A nanobody against a DNA-binding protein from Agathobacter rectalis

The target is a DNA-binding protein from Agathobacter rectalis, or possibly one domain of it.

Target sequence: MHICLKRKVKVFIMGIIENNTVLNVMPVGFDNRLSRKALIGICGLSDRQVRKAIEDIVESKQAIIINMHKGYFIPNLENKTDRDYYRLFISQEESRINKLNKKMKSYNKMSEKILSDLNE

Starting nanobody sequence: QVQLVESGGGLVQAGGSLRLSCAASGFTSPPFLMAWYRQAPGKEREWVAAILINTGSARYADSVKGRFTISRDNAKNTVYLQMNSLKPEDTAVYYCNVRNGYSIRSRYTYWGQGTQVTVSA

In silico complex, binder last:
């Protein structure tokens, strides 16, 4: 019990450190965007750690971070070009969600048929 | 007004060395992150090295580890890239990148105009 609590606290603290590292390095503005490779190198974190940190930052509403044209940045919402990229990013994410929903509907229908056939 | 003045590029034979400089002036708040990038013809700009001013921590792309050294002279607000054991694949335009501040509302990023490095076989 005591050892499990120390591990949970250590994992939580490491997550905060990783998130702060990525957020501190994250540039503002499309023109300053960083490739994922650059983020990994500058932060000294793995690809998975960087992706997890970005998810955590966005989900906890610490910052808006988007990826456009092979680069990550915090959009400068006082800049029209950056607002346009943010709108485009959101639209692209919505399209991906819609495509996944269509795919899952097909899988669900096929699964129902397969399972029904097996019971016979 | 913020200015970044890059220098030290040139033509060098493979195995040779060059030292790039980026002098930064006009900052109202101190630099936080200073970095070098490069872009070869027909390729995307790639990160080369960075130094975090607060910690002095230097990071390098795998392709240059052990050959390149980034350093900073705080008194001169100048970043250096010492490039040793140069290879033809290091041929590129090298760009200085400087970011000030920690806060999202006060962080700004500045790019130099670039300096050409050409490494002949």

The site includes helical target residues L23 to V25, N32, A38, G41 and I42, and loop residues M26, V28, L34 and I74. The nanobody meets it with its three CDR loops and part of its framework. Numbering is sequential along each chain, not by an antibody scheme.

All structures here are computed, so every binding effect is a prediction rather than a measurement. Each design makes replacements in the reference, the best nanobody up to that point, and is compared with it.

Is P31I harmful or helpful to the complex? It is predicted to help, and becomes the reference. Neither proline nor isoleucine at this CDR1 position holds a steady target contact, though the binder's R107 gains one with target N24. Removing proline may let the loop settle differently.

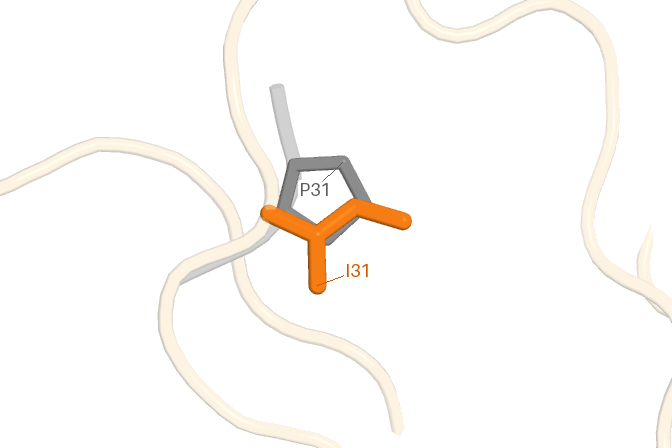
Close-up of P31I, with no target residue near enough to draw; in close-ups the old side chain is gray, the new one orange and target residues blue. Only one of the repeated predictions is pictured each time, with dashes for its possible hydrogen bonds; the text follows the consensus of the predictions, so the two can differ.

Is I104V worth synthesizing for tighter binding? No, it is predicted to bind far worse. In CDR3, I104 rests against target I74, while the valine design cannot be placed reliably. Losing a carbon may loosen this hydrophobic contact.

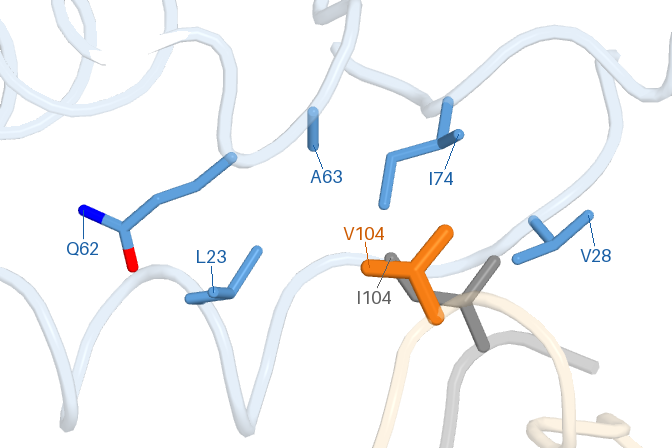
I104V beside target L23, V28, Q62, A63 and I74.

How does L33F/L52Y/R107L change affinity? It is expected to lower it sharply. L33 in CDR1 and L52 in CDR2 only graze target I42, whereas both new rings reach target V25 and engage I42. In CDR3, however, leucine cannot make R107's hydrogen bonds to the backbone of target L23 and M26, and it loses target V28. Binder A50 and T109 also lose contacts, and binder E44 its salt bridge to target K70. The missing arginine is a plausible cause, but is not tested alone.

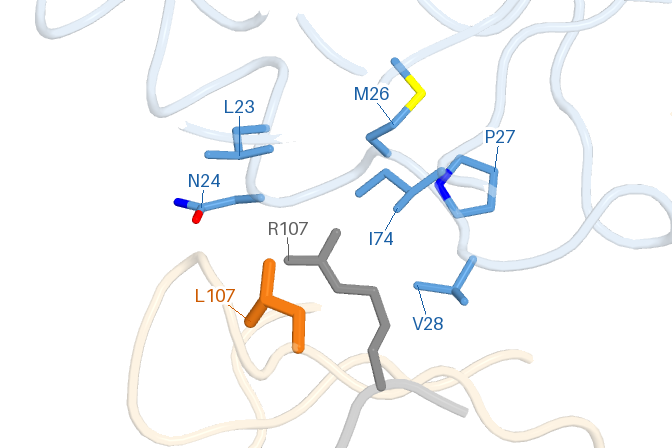
R107L beside target L23, N24, M26, P27, V28 and I74.

Does A50M make a better or a worse binder? A much worse one, by prediction. A50 in CDR2 lies against target I42, and with methionine no dependable complex emerges. There is probably too little room for a long side chain.

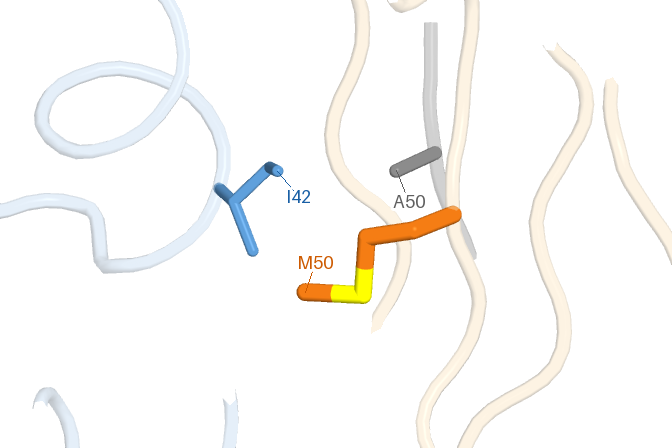
A50M beside target I42.

Is F32L/R59M/R99I better than, worse than or the same as the reference? Far worse, as modelled. In the reference, F32 in CDR1 touches target N24, R59 in CDR2 lies along target G41, I42 and G44, and R99 in CDR3 hydrogen-bonds to the target backbone from N24 to M26. The new design has no trustworthy placement, and the blame cannot be divided.

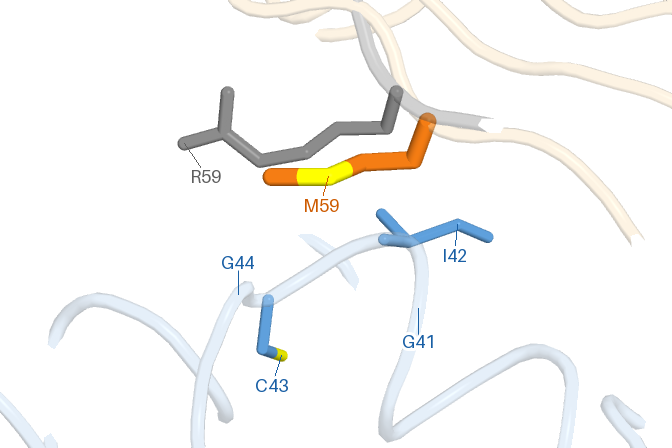
R59M beside target G41, I42, C43 and G44.

Does N54G/A58T/Y108E help or harm the complex? The prediction is harm. Positions 54 and 58 in CDR2 and 108 in CDR3 have no steady target contact before or after. Elsewhere, binder I104 and R107 gain contacts, but E44 loses its salt bridge, R59 leaves target G41, and R99 loses its bond to target N24. The effect appears indirect.

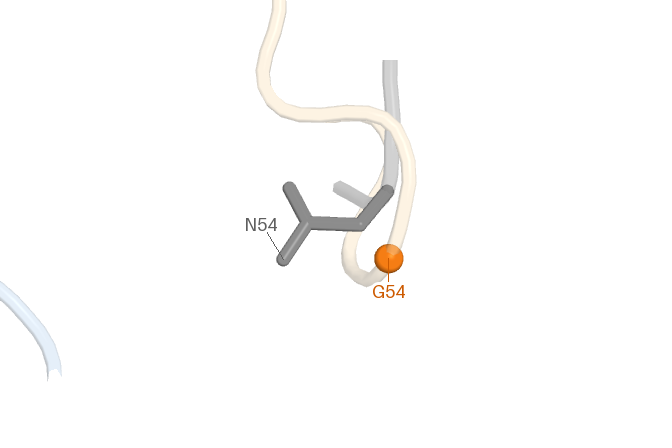
N54G, with no target residue near enough to draw.

Would F32P/L33I/R59P be worth making for tighter binding? No, its predicted binding is far weaker. The original residues touch target N24, brush target I42 and cover target G41, I42 and G44, respectively, while the new design's position is uncertain. Prolines restrict the backbone and remove its hydrogen-bond donors, so they may distort CDR1 and CDR2.

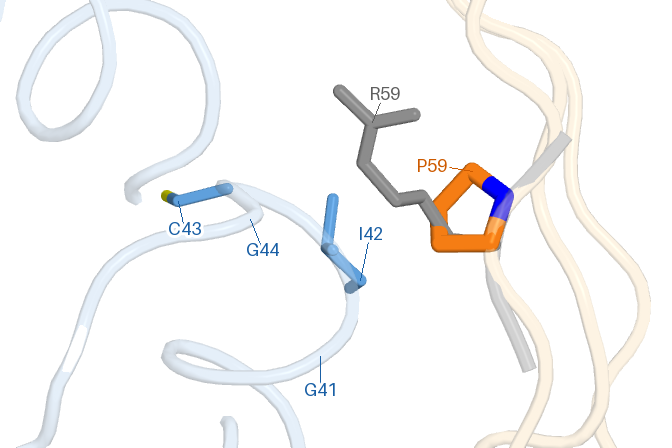
R59P beside target G41, I42, C43 and G44.

What does R59F do to affinity? It greatly lowers the computed affinity, leaving no reliable arrangement on the target. A rigid ring presumably cannot follow the surface over target G41, I42 and G44 as flexible, polar-tipped arginine does.

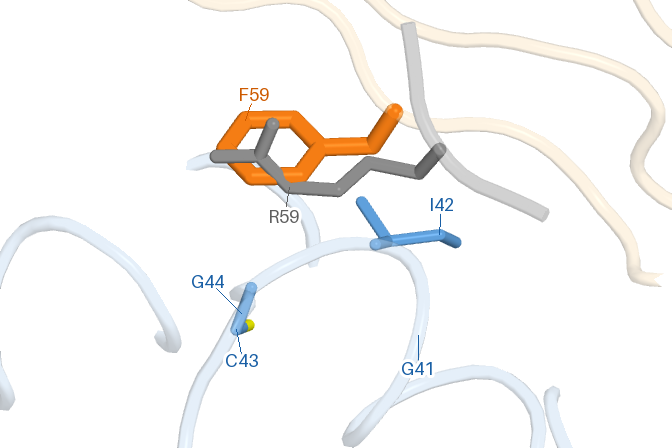
R59F beside target G41, I42, C43 and G44.

Is the binder better or worse with R59S? It is predicted to be much worse, again without a convincing complex. Serine is polar but probably too short to cover the same patch. With methionine and phenylalanine in mind, arginine's combination of reach and charge seems to matter.

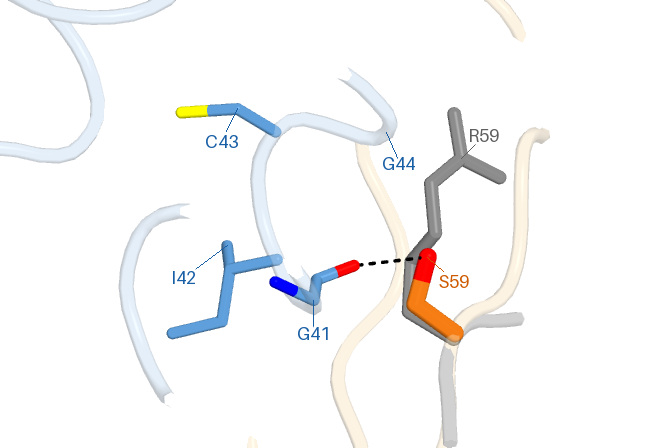
R59S beside target G41, I42, C43 and G44.

How does A50D compare with the reference? It is modelled as far worse, with no settled binding position. Aspartate would bring extra bulk and a charge against hydrophobic target I42. Like A50M, this suggests a tight space suited to alanine.

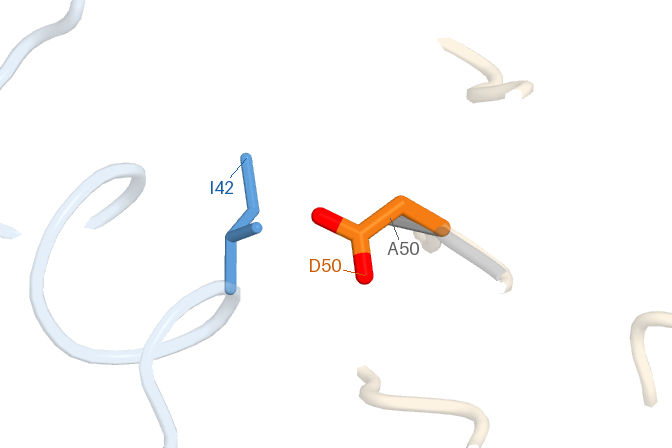
A50D, overlaid on the reference's pose, beside target I42.

Is T109S helpful or harmful? Very harmful, according to the prediction. T109 in CDR3 sits against target N32, and the serine design cannot be positioned with confidence. Serine keeps the hydroxyl, so threonine's methyl group may supply the fit or steady the backbone.

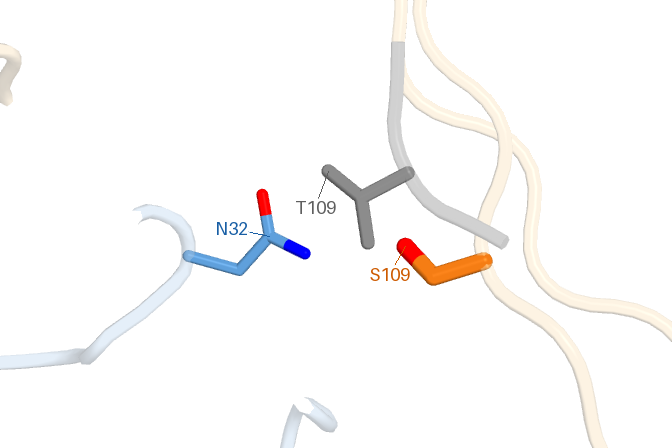
T109S beside target N32.

Does Y108R merit synthesis if the goal is tighter binding? Yes, it is expected to bind better, and joins P31I in the reference. Neither tyrosine nor arginine here touches the target steadily, so the contacts do not explain the gain.

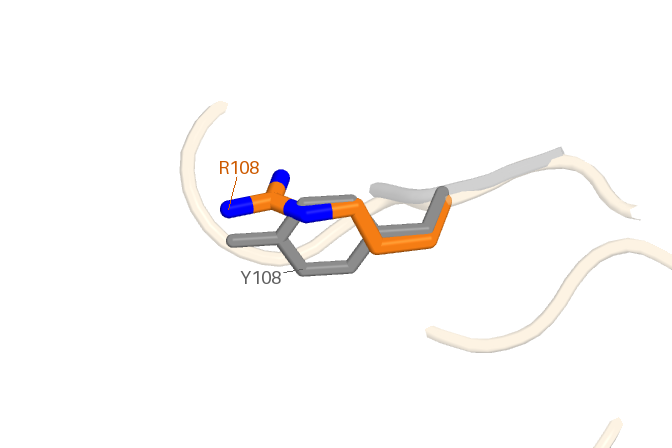
Y108R, with no target residue near enough to draw.

How is affinity affected by F32Y/I104F/R107K? Predicted affinity falls steeply. Y32 adds a backbone hydrogen bond to target N24, and F104 still meets target I74. K107 bonds to the backbone of target L23 and N24 instead of L23 and M26, while binder R99 loses its bond to N24. Lysine may be a poor stand-in for arginine's broad hydrogen-bonding tip, though any of these replacements could contribute.

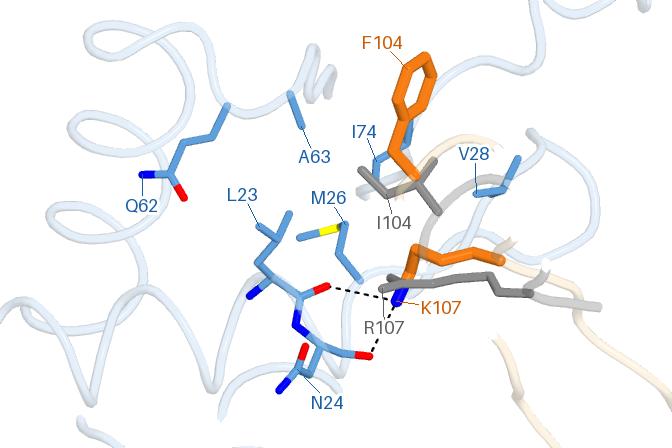
R107K and I104F beside target L23, N24, M26, V28, Q62, A63 and I74.

Does L33F/Y102D/I104V give a better or a worse binder? A worse one is predicted. Position 33 trades a faint contact with target I42 for one with V25, and position 102 in CDR3 stops brushing target N24. Binder R99 gains a backbone bond to target M26. V104 still reaches target I74, so valine can make that contact, although both designs carrying it fall behind.

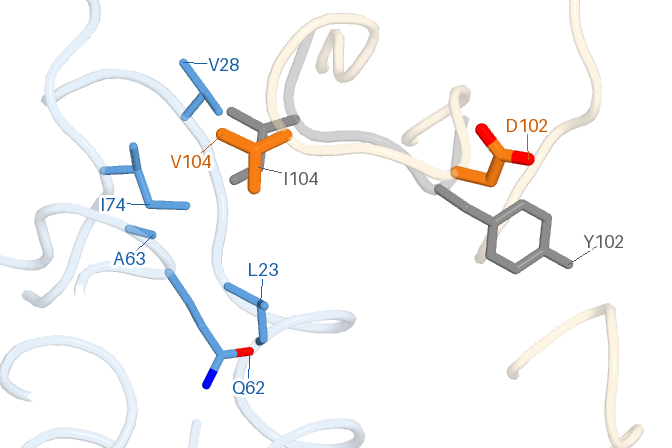
I104V and Y102D beside target L23, V28, Q62, A63 and I74.

Is L52F/R99M/S103E better, worse or the same? Better, as computed, and it becomes the reference. Where L52 has no steady contact, F52 meets target V25 and I42. M99 gives up arginine's backbone bonds to target N24 and V25 but rests against V25, which binder L33 now also reaches. Position 103 in CDR3 stays out of contact, while binder A50 loses target I42 and R59 loses target G44. A hydrophobic cluster around V25 may outweigh these losses, though no single replacement can be credited.

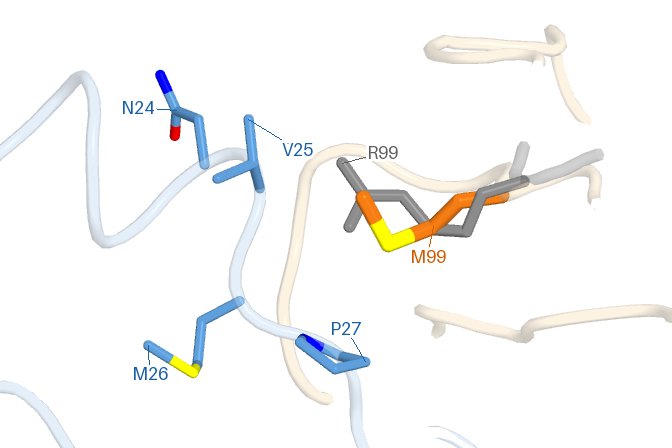
R99M beside target N24, V25, M26 and P27.

Does L33T harm or help the complex? Neither; it is predicted to be roughly neutral, and the reference keeps leucine. The smaller threonine drops the contact with target V25, perhaps at little cost because binder F52 and M99 are there to cover it.

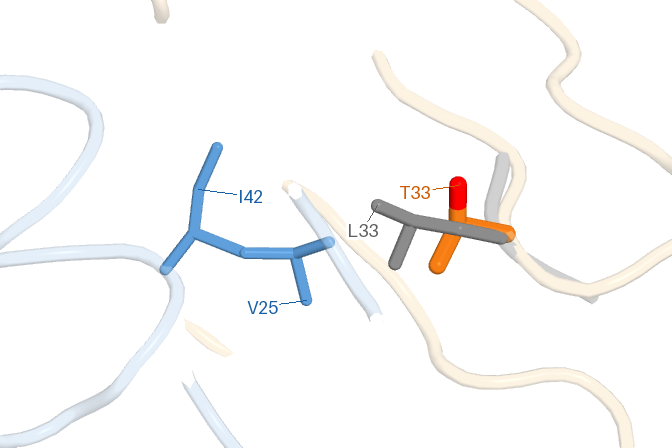
L33T beside target V25 and I42.

The best design overall carries P31I/L52F/R99M/S103E/Y108R. It is predicted to bind far better than the start, with moderate confidence in its modelled interface.

Final nanobody sequence: QVQLVESGGGLVQAGGSLRLSCAASGFTSPIFLMAWYRQAPGKEREWVAAIFINTGSARYADSVKGRFTISRDNAKNTVYLQMNSLKPEDTAVYYCNVMNGYEIRSRRTYWGQGTQVTVSA

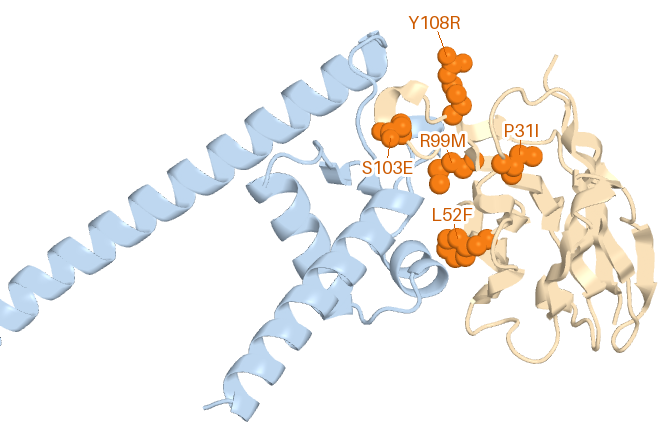
The whole final complex, with the target pale blue, the binder pale orange and side chains that differ from the start as orange spheres.

The predictions favor hydrophobic cover for target V25 and I42, supplied by binder F52 and M99, with L33 less important. They favor arginine at binder position 59, lying along target G41 and I42, and at 107, bonding to the backbone of target L23 and M26, although 107 is only changed alongside other positions. They also prefer small alanine at 50, isoleucine at 104 against target L23 and I74, and threonine at 109 against target N32. Away from direct contact, I31 and R108 are favored.

The remaining support comes from binder F32 at target N24 and from untested framework residues: Y37 at target L34, W47 over target A38, G41 and I42, and R45 and W111 hydrogen-bonding to target D31 and N32, respectively. The predictions argue against bulk or charge at binder position 50, replacing R59 or R107, and trimming I104 or T109, even when the replacement looks conservative.